Changing an antibody against a carboxypeptidase regulatory-like domain

The target is a carboxypeptidase regulatory-like domain-containing protein from Salinivirga cyanobacteriivorans.

Target sequence: MCFMKNLLKIIISLSTITFVACESQKHISVTVIDEVTRQPLDSVFVQVDAGKNGVYDKNSDDGFTDESGKYETHMMIGCSFGCYDIRMTYTKPGYEKLIQLNNTIDTISLNKK

Starting antibody Fv, numbered sequentially along each chain: VH: QVQLQQSDAELVKPGASVKISCKASGYTSTSFRIHWAKQKPEQGLEWIGYIKSAFGEIKYNEKFKGKATLTADKSSSTAYMQLNSLTSEDSAVYFCKRNSIGHWGQGTTLTVSS VL: DIQMTQSPASLSVSVGETVTITCRASENIKNYLAWYQQKQGKSPQLLVYAAEELADGVPSRFSGSGSGTQYSLKINSLQSEDFGSYYCQHQSNGIFTFGGGTRLEIK

The predicted pose of the binder on its target:
């Protein structure tokens, strides 16, 4: 959902200052698999962080993949003058940690250590 | 970094209700999950439930259904827990917590006393 | 319902010792487990998540391990600031279950 706030139109000879505060609903749905076996990985801890300029402090969610390897969530992210970046981190004992920025792929592969 | 500020300690009489608040600050969205937990003195933590504030998703520990009611105000980024029909067994410190591994609020002490 | 049994309930140790705290689940919890430290009068602080992942800023003397139904938190070379209570926590589908806690006291 996007909210527009107009602060003040300042005099005819000056530029209009308009502040736009936008939040967008982001649907995140991934399936996590073992790179070699191609089997779903349950119990992968997924962290989703949103932010700008390398600072991921604006929103977050987390959870574990289910028995089919699926993690799904919805979150609101800011989109004023561009949407926040999304960082996803995948952690499971015995597997290499994976960190992705702005992922667009539905299937995520993890490598065993 | 999101921080959680809980409402002040409460002293209430048996049979009353109380509403504890948990305000998220440093955050521009209302779409994170808030968990609530109870801790009695010299005892462990009990999970009460969670609310996902922007999407209306609520889940309760069966033990606390009817005792606790979780709500949220999206415009103020505040989650609430109402505790009903209070008895001395409800005297505890109550915490809110963001997500699975996020920050905890500072706790709200509830004392139910005649 | 999943039950989490934490042991020991209390432990008296000296600075510099190595401590192991154990959490046992009533069924396979598939590494859905976190460890928290709680100082008196404070809120819990995350130490370990996903069974073995050390949280940011936590000293490397802390480590988590385990699988299936049994999990452990190990504290090597215990420091004076490590005294307090420790809790394990299981999570499944947003539902939390806490262990009964371990009180770690100075000998």
């Amino acid at each position: 959902m996007c909210f527009m706030k107009n602060l003040l139109k300042i005099i005819i000879s000056l530029s209009t200052i308009t502040f736009v505060a936008c939040e967008s609903q982001k649907h995140i749905s991934v399936t996590v698999i073992d790179e070699v076996t191609r089997q779903p990985l349950d119990s992968v801890f997924v962290q989703v962080d949103a932010g700008k300029n390398g600072v991921y402090d604006k929103n977050s969610d987390d959870g574990f993949t289910d028995e089919s390897g699926k993690y799904e969530t919805h979150m609101m992210i800011g989109c004023s003058f561009g949407c926040y970046d999304i960082r996803m981190t995948y952690t499971k004992p015995g597997y290499e940690k994976l960190i992705q920025l702005n992922n667009t792929i539905d299937t995520i592969s993890l490598n065993k250590k | 970094q999101v921080q959680l500020q809980q409402s002040d300690a409460e002293l209430v009489k048996p049979g009353a209700s109380v509403k504890i608040s948990c305000k998220a600050s440093g955050y521009t969205s209302t779409s994170f999950r808030i968990h609530w937990a109870k801790q009695k003195p010299e005892q462990g933590l009990e999970w009460i439930g969670y609310i996902k504030s922007a999407f209306g998703e609520i889940k309760y520990n069966e033990k606390f259904k009817g005792k606790a009611t979780l709500t949220a105000d999206k415009s103020s980024s505040t989650a609430y827990m109402q505790l009903n029909s209070l008895t001395s067994e409800d005297s505890a410190v109550y915490f809110c917590k963001r997500n699975s591994i996020g920050h905890w609020g500072q706790g709200t002490t509830l004392t139910v006393s005649s | 319902d999943i039950q989490m049994t934490q042991s020991p309930a209390s432990l008296s140790v000296s600075v510099g010792e190595t401590v192991t705290i154990t959490c046992r689940a009533s069924e396979n919890i598939k590494n859905y487990l976190a460890w928290y430290q709680q100082k008196q009068g404070k809120s819990p602080q995350l130490l370990v998540y996903a069974a073995e992942e050390l949280a940011d800023g936590v000293p490397s003397r802390f480590s988590g391990s385990g699988s299936g139904t049994q999990y452990s938190l190990k504290i090597n070379s215990l420091q004076s600031e490590d005294f307090g209570s420790y809790y394990c926590q299981h999570q499944s589908n947003g539902i939390f279950t806490f262990g009964g806690g371990t009180r770690l006291e100075i000998k």

All structures here are predicted, and each outcome comes from comparing computed interfaces, not from measurement.

Problem. What do heavy S29Y, K52Y and S100H do together?

Solution. They are predicted to impair binding, so the starting sequence remains the working design. Heavy Tyr29 loses serine's hold on target Glu23, Asn59 and Met76. Heavy Tyr52 keeps a hydrogen bond to the target's His74 backbone but gives up lysine's salt bridge to Asp61 and bond to Thr73. Heavy His100 still bonds to target Asp62, though no longer through its backbone, and leaves Phe45. The rings may fit these polar sites poorly, but their effects cannot be separated.

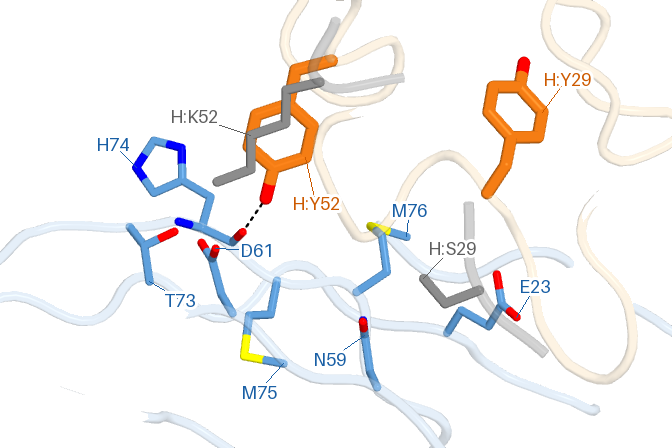
Heavy K52Y and S29Y near target Glu23, Asn59, Asp61 and His74, with old side chains gray, new ones orange and target residues blue. The close-ups each come from a single predicted structure, whose polar contacts are dashed; a bond that most other predictions lack is treated as absent in the text.

Problem. How does heavy N99G fare?

Solution. Computed binding goes down, and the change is dropped. Heavy Asn99 hydrogen-bonds to the side chain and backbone of target Ser60 and rests against Asp62, whereas glycine only grazes Asp62. The amide probably helps fasten this loop to the target strand.

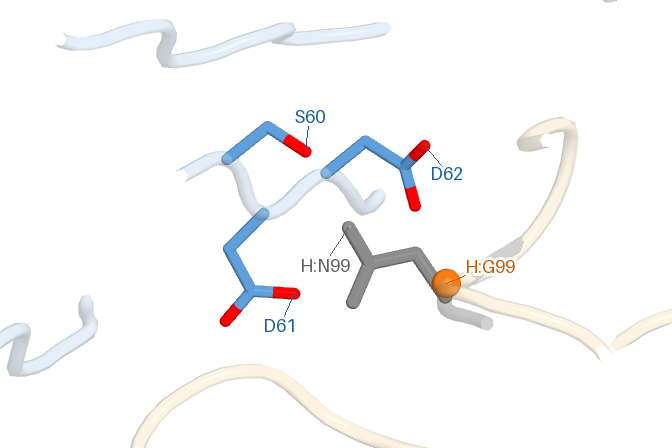
Heavy N99G with target Ser60, Asp61 and Asp62.

Problem. What follows from heavy I101P?

Solution. The result is a large predicted loss, so isoleucine stays. Heavy Ile101 lies against target Phe45 and Gln47 while its backbone hydrogen-bonds to Asp62. Proline has no backbone NH to donate, which may explain the loss, but the variant's pose is too uncertain to confirm this.

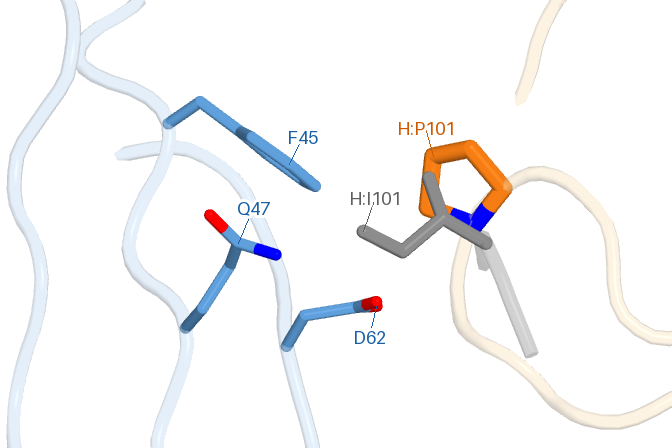
Heavy I101P with target Phe45, Gln47 and Asp62.

Problem. What is the effect of light Q91H?

Solution. The variant ranks lower and is set aside. Either side chain sits against target Phe64, so the local contact does not explain the result. An indirect effect is possible, since heavy Ser31 loses hydrogen bonds to target Asn59 and Met76, although heavy Thr30 gains contact with target Glu23.

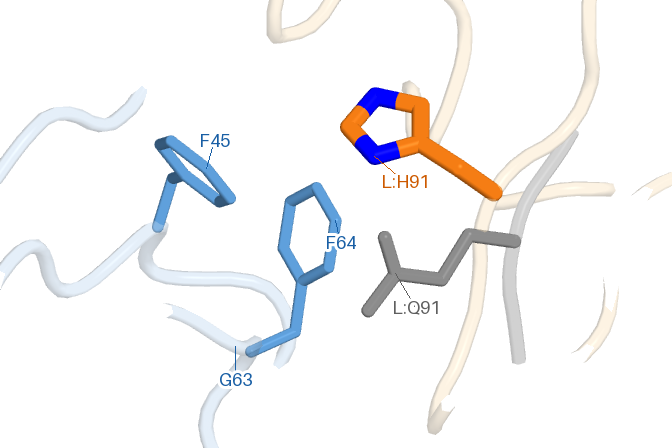
Light Q91H with target Phe45, Gly63 and Phe64.

Problem. What happens with heavy T28M, R33G and I101V?

Solution. The modelled interaction gets weaker, and none is kept. Heavy Met28 lacks threonine's hydrogen bond to target Tyr84. Heavy Gly33 forfeits the salt bridges to target Asp61 and Asp62. Heavy Val101 still meets target Phe45 but loses Gln47 and the backbone bond to Asp62. Removing a positive charge beside the aspartates is a plausible cost, though it is not tested alone.

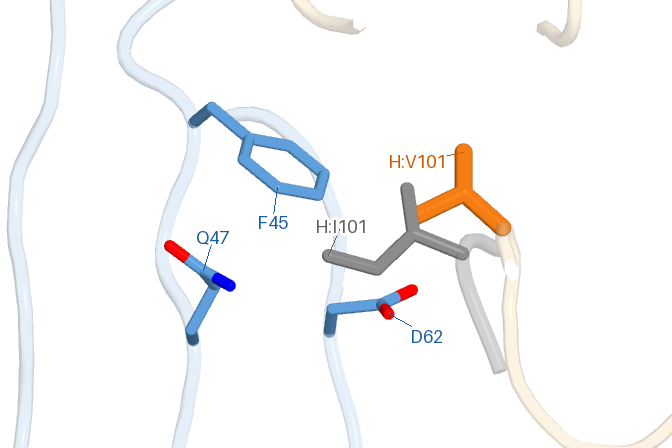
Heavy I101V with target Phe45, Gln47 and Asp62.

Problem. How does a variant with heavy F32Y and G102R compare?

Solution. It ranks far lower and is discarded. The new contacts look attractive: heavy Tyr32 settles against target Asn59, which phenylalanine only brushed, and heavy Arg102 reaches target Asp49 and the Tyr56 backbone, where glycine held nothing. However, heavy Ser29 loses target Glu23, and heavy Arg33 loses target Asp62. The added bulk may disturb neighbouring loops, but the contacts leave the size of the loss unexplained.

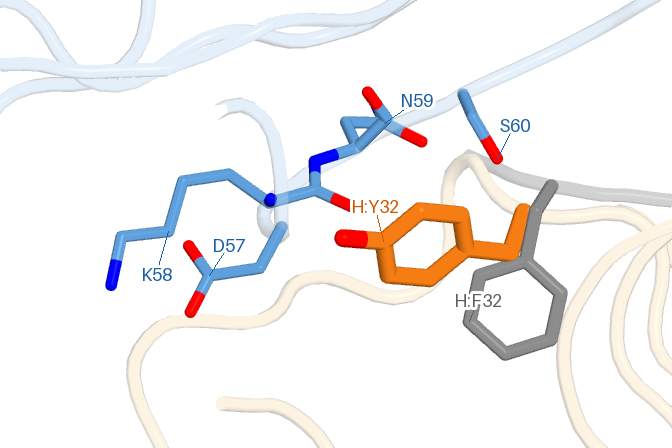
Heavy F32Y with target Asp57, Lys58, Asn59 and Ser60.

Problem. What does light N31S do?

Solution. Predicted binding is essentially unchanged, and the working design keeps asparagine. Both residues lean on target Pro93, a contact that apparently does not need the amide.

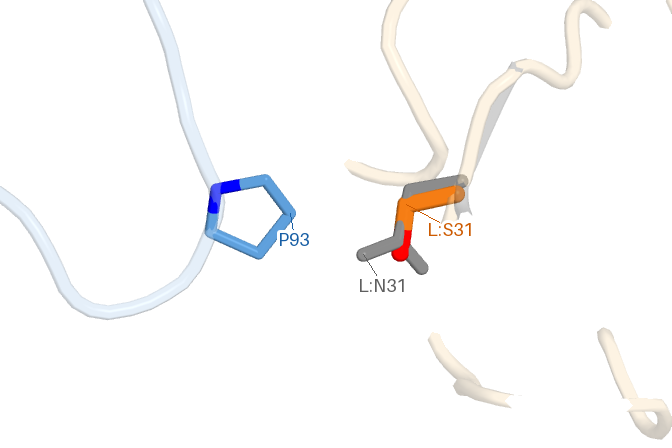
Light N31S with target Pro93.

Problem. What comes of light G94N?

Solution. It is predicted to improve binding and joins the working design. Neither residue has a lasting target contact in this comparison. Elsewhere, heavy Thr30 gains a hydrogen bond and packing with target Glu23, and the heavy Ser31 backbone bonds to target Asn59. The benefit may be indirect, perhaps through a less flexible loop.

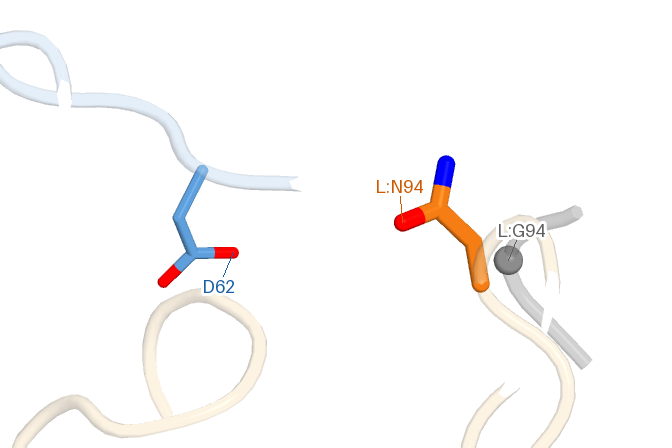
Light G94N with target Asp62.

Problem. How do light Y32S and Y49I fare together?

Solution. Computed binding goes up, and both are carried forward. Light Ser32 stays against target Phe64 but gives up tyrosine's hydrogen bonds to Ser43 and the Thr65 backbone. In the framework, light Ile49 keeps target Phe45 and adds Phe64, while light Glu53 regains a salt bridge to target Lys97. A branched hydrophobic side chain may suit these aromatic rings, though neither change can be credited alone.

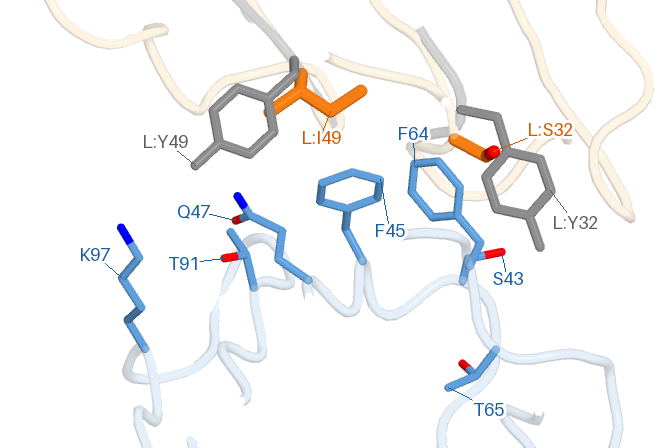
Light Y32S and Y49I with target Ser43, Phe45, Phe64, Thr65 and Lys97.

Problem. What happens when heavy K52R accompanies light K30R?

Solution. The modelled interaction gets much weaker, so both lysines stay. Heavy Arg52 reproduces lysine's bonds to target Asp61, Thr73 and His74. Light Arg30 keeps the salt bridge to target Asp42 and adds Glu67 and Ser43. The cost may lie elsewhere, as heavy Ser29 and Thr30 lose contacts with target Asn59, Met76 and Glu23.

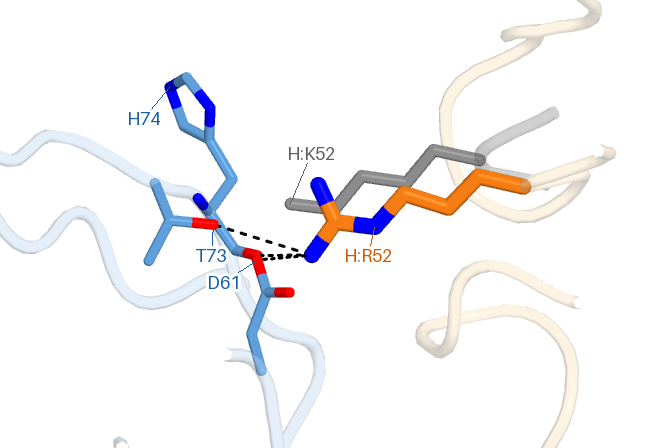
Heavy K52R with target Asp61, Thr73 and His74.

Problem. What does heavy K52R do alone?

Solution. It gives a predicted loss and is not kept. Its own contacts again match lysine's, but heavy Thr30 loses hydrogen bonds to target Glu23, and heavy Ser31 loses its backbone bond to target Asn59. Arginine's broader tip may nudge that adjacent loop. The paired variant fell further, suggesting that light K30R added a cost there.

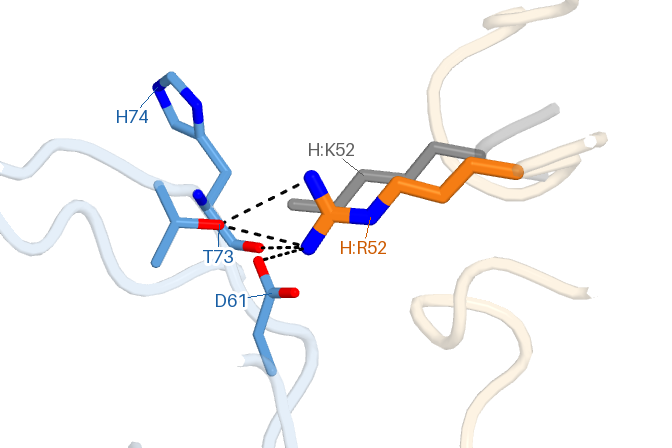
Heavy K52R beside target Asp61, Thr73 and His74.

Problem. How does heavy S31N compare?

Solution. It ranks lower, and serine remains. Heavy Ser31 hydrogen-bonds to target Asn59 and the Met76 backbone. Asparagine still touches target Met76 but bonds instead to the His74 backbone, which heavy Lys52 releases. The longer side chain seems to upset a closely spaced polar network.

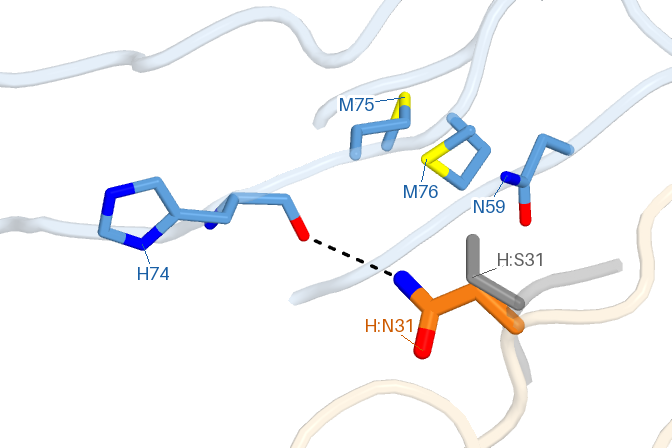
Heavy S31N with target Asn59, His74, Met75 and Met76.

Problem. What results from heavy S29I with light L33F and E52K?

Solution. The set is predicted to impair binding and is dropped. Heavy Ile29, having no hydroxyl, loses serine's bonds to target Asn59 and Met76. Light residue 33 still only skims target Phe64, and light residue 52 still rests on target Pro93. The heavy change is the likeliest cause, echoing the disengaged tyrosine at that position, but it is not isolated.

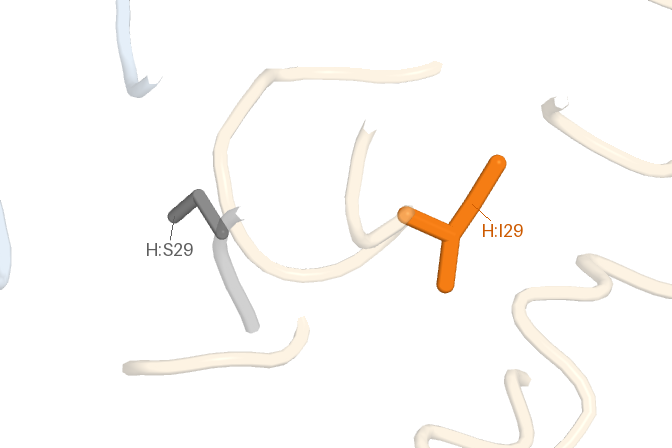
Heavy S29I, with the old binder laid onto the new pose and no target residue near enough to draw.

Problem. What do light S32R, L33N and S92R do together?

Solution. They bring a predicted gain, and all enter the working design. Light Arg32 keeps serine's contact with target Phe64 and adds packing and a hydrogen bond at Ser43. Light Asn33 loses leucine's faint touch on target Phe64, and light residue 92 has no stable contact before or after. Light Ala50 replaces light Ile49 against target Phe64. Arginine's long stem and polar tip plausibly suit light position 32, although the other changes may contribute indirectly.

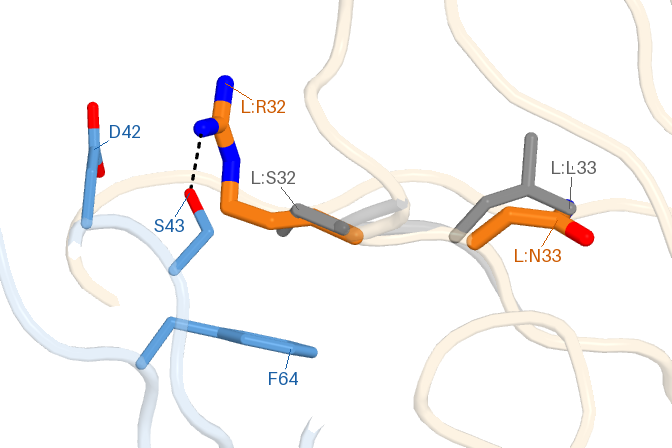
Light S32R and L33N with target Asp42, Ser43 and Phe64.

Problem. How do heavy Y27K and S31T fare with light A50Y?

Solution. Computed binding goes down, leaving the working design as it is. Light Tyr50 reaches well beyond alanine's contact with target Phe64, adding Ser43, Phe45, Thr91, Lys92 and Pro93. But heavy Lys27 loses tyrosine's contacts with target Lys58, Asn59 and Tyr84, and heavy Thr31 loses serine's bonds to target Asn59 and Met76. Threonine's extra methyl may crowd the site, as asparagine seemed to, though this variant cannot apportion the loss.

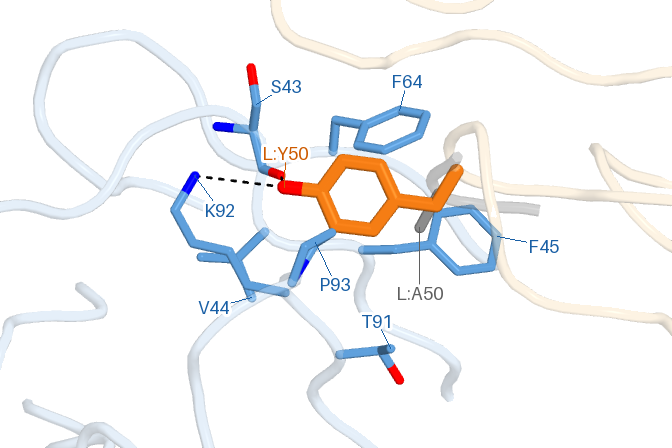
Light A50Y with target Ser43, Phe45, Phe64, Thr91, Lys92 and Pro93.

Problem. What follows from heavy Y27V with light A50S and E53Q?

Solution. The modelled interaction holds about level, and the changes are not adopted. Heavy Val27 leaves target Tyr84 and hardly reaches Lys58 and Asn59. Light Ser50 keeps target Phe64, and light Gln53 trades the salt bridge with target Lys97 for a hydrogen bond to Thr91. Heavy Arg33 regains target Asp62, so the lost contacts may be either minor or compensated.

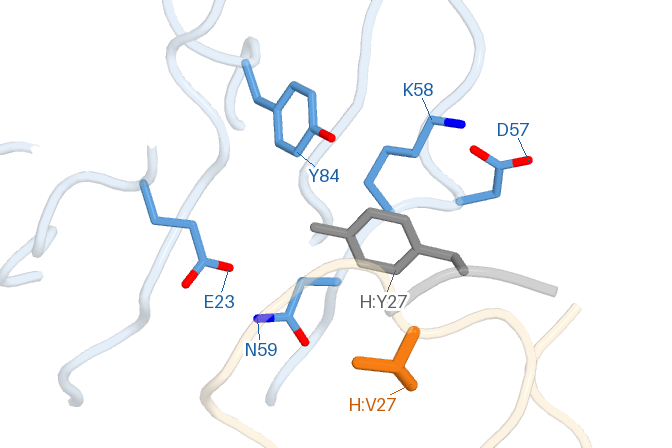
Heavy Y27V with target Lys58, Asn59 and Tyr84.

Problem. What is the effect of heavy Y27S with light N31Y and E53R?

Solution. The variant ranks about the same, and the working design stands. Heavy Ser27 retains only a glancing contact with target Lys58, while light Tyr31 meets target Pro93 as asparagine did. Light Arg53 loses target Lys97, stays against Thr91 and bonds to Gln47. Heavy Arg33 again recovers target Asp62. These positions appear tolerant, at least in combination.

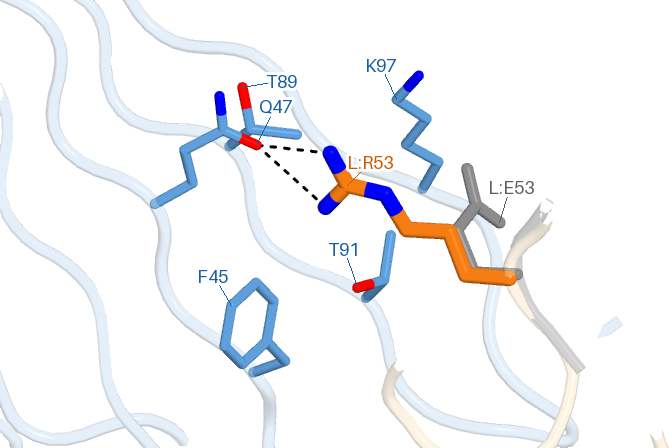
Light E53R with target Gln47, Thr91 and Lys97.

The best design overall carries light Y32R, L33N, Y49I, S92R and G94N, with the heavy chain unchanged. It ranks far higher than the start, and its interface is predicted with confidence. In this model, light Asn94 also hydrogen-bonds to the backbone of target Asp62.

Final sequence: VH: QVQLQQSDAELVKPGASVKISCKASGYTSTSFRIHWAKQKPEQGLEWIGYIKSAFGEIKYNEKFKGKATLTADKSSSTAYMQLNSLTSEDSAVYFCKRNSIGHWGQGTTLTVSS VL: DIQMTQSPASLSVSVGETVTITCRASENIKNRNAWYQQKQGKSPQLLVIAAEELADGVPSRFSGSGSGTQYSLKINSLQSEDFGSYYCQHQRNNIFTFGGGTRLEIK

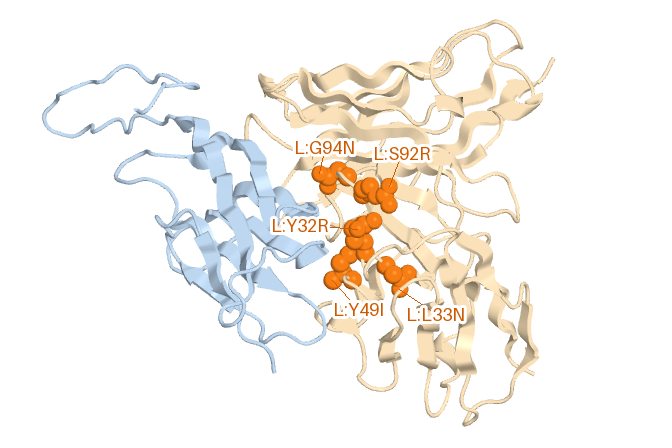
The whole final complex, with the target pale blue, the binder pale orange and side chains that differ from the start as orange spheres.

Against this target, the predictions favor a closely fitted, largely polar heavy-chain surface. Small hydroxyl residues at heavy 29 and 31 link target Asn59 and Met76, with heavy Thr30 on target Glu23. Heavy Arg33 and Lys52 supply positive charge to target Asp61. Heavy Asn99, Ser100 and Ile101 bond to target Ser60 and Asp62 and cover Phe45, while heavy Phe55, never varied, lies over target His74 to Met76.

On the light chain, the predictions favor packing around target Phe45 and Phe64, with hydrophobic Ile49 and long, polar Arg32, each adopted alongside other changes. Light Asn94 is the only change to give a predicted gain alone. Heavy 27 and light 31 and 53 appear more permissive.

The predictions argue against proline at heavy 101, glycine at heavy 99, arginine at heavy 52, histidine at light 91, larger residues at heavy 29 or 31, and heavy F32Y combined with G102R. Variants that add contacts in one place while loosening the hydrogen bonds of heavy 29 to 31 repeatedly rank lower.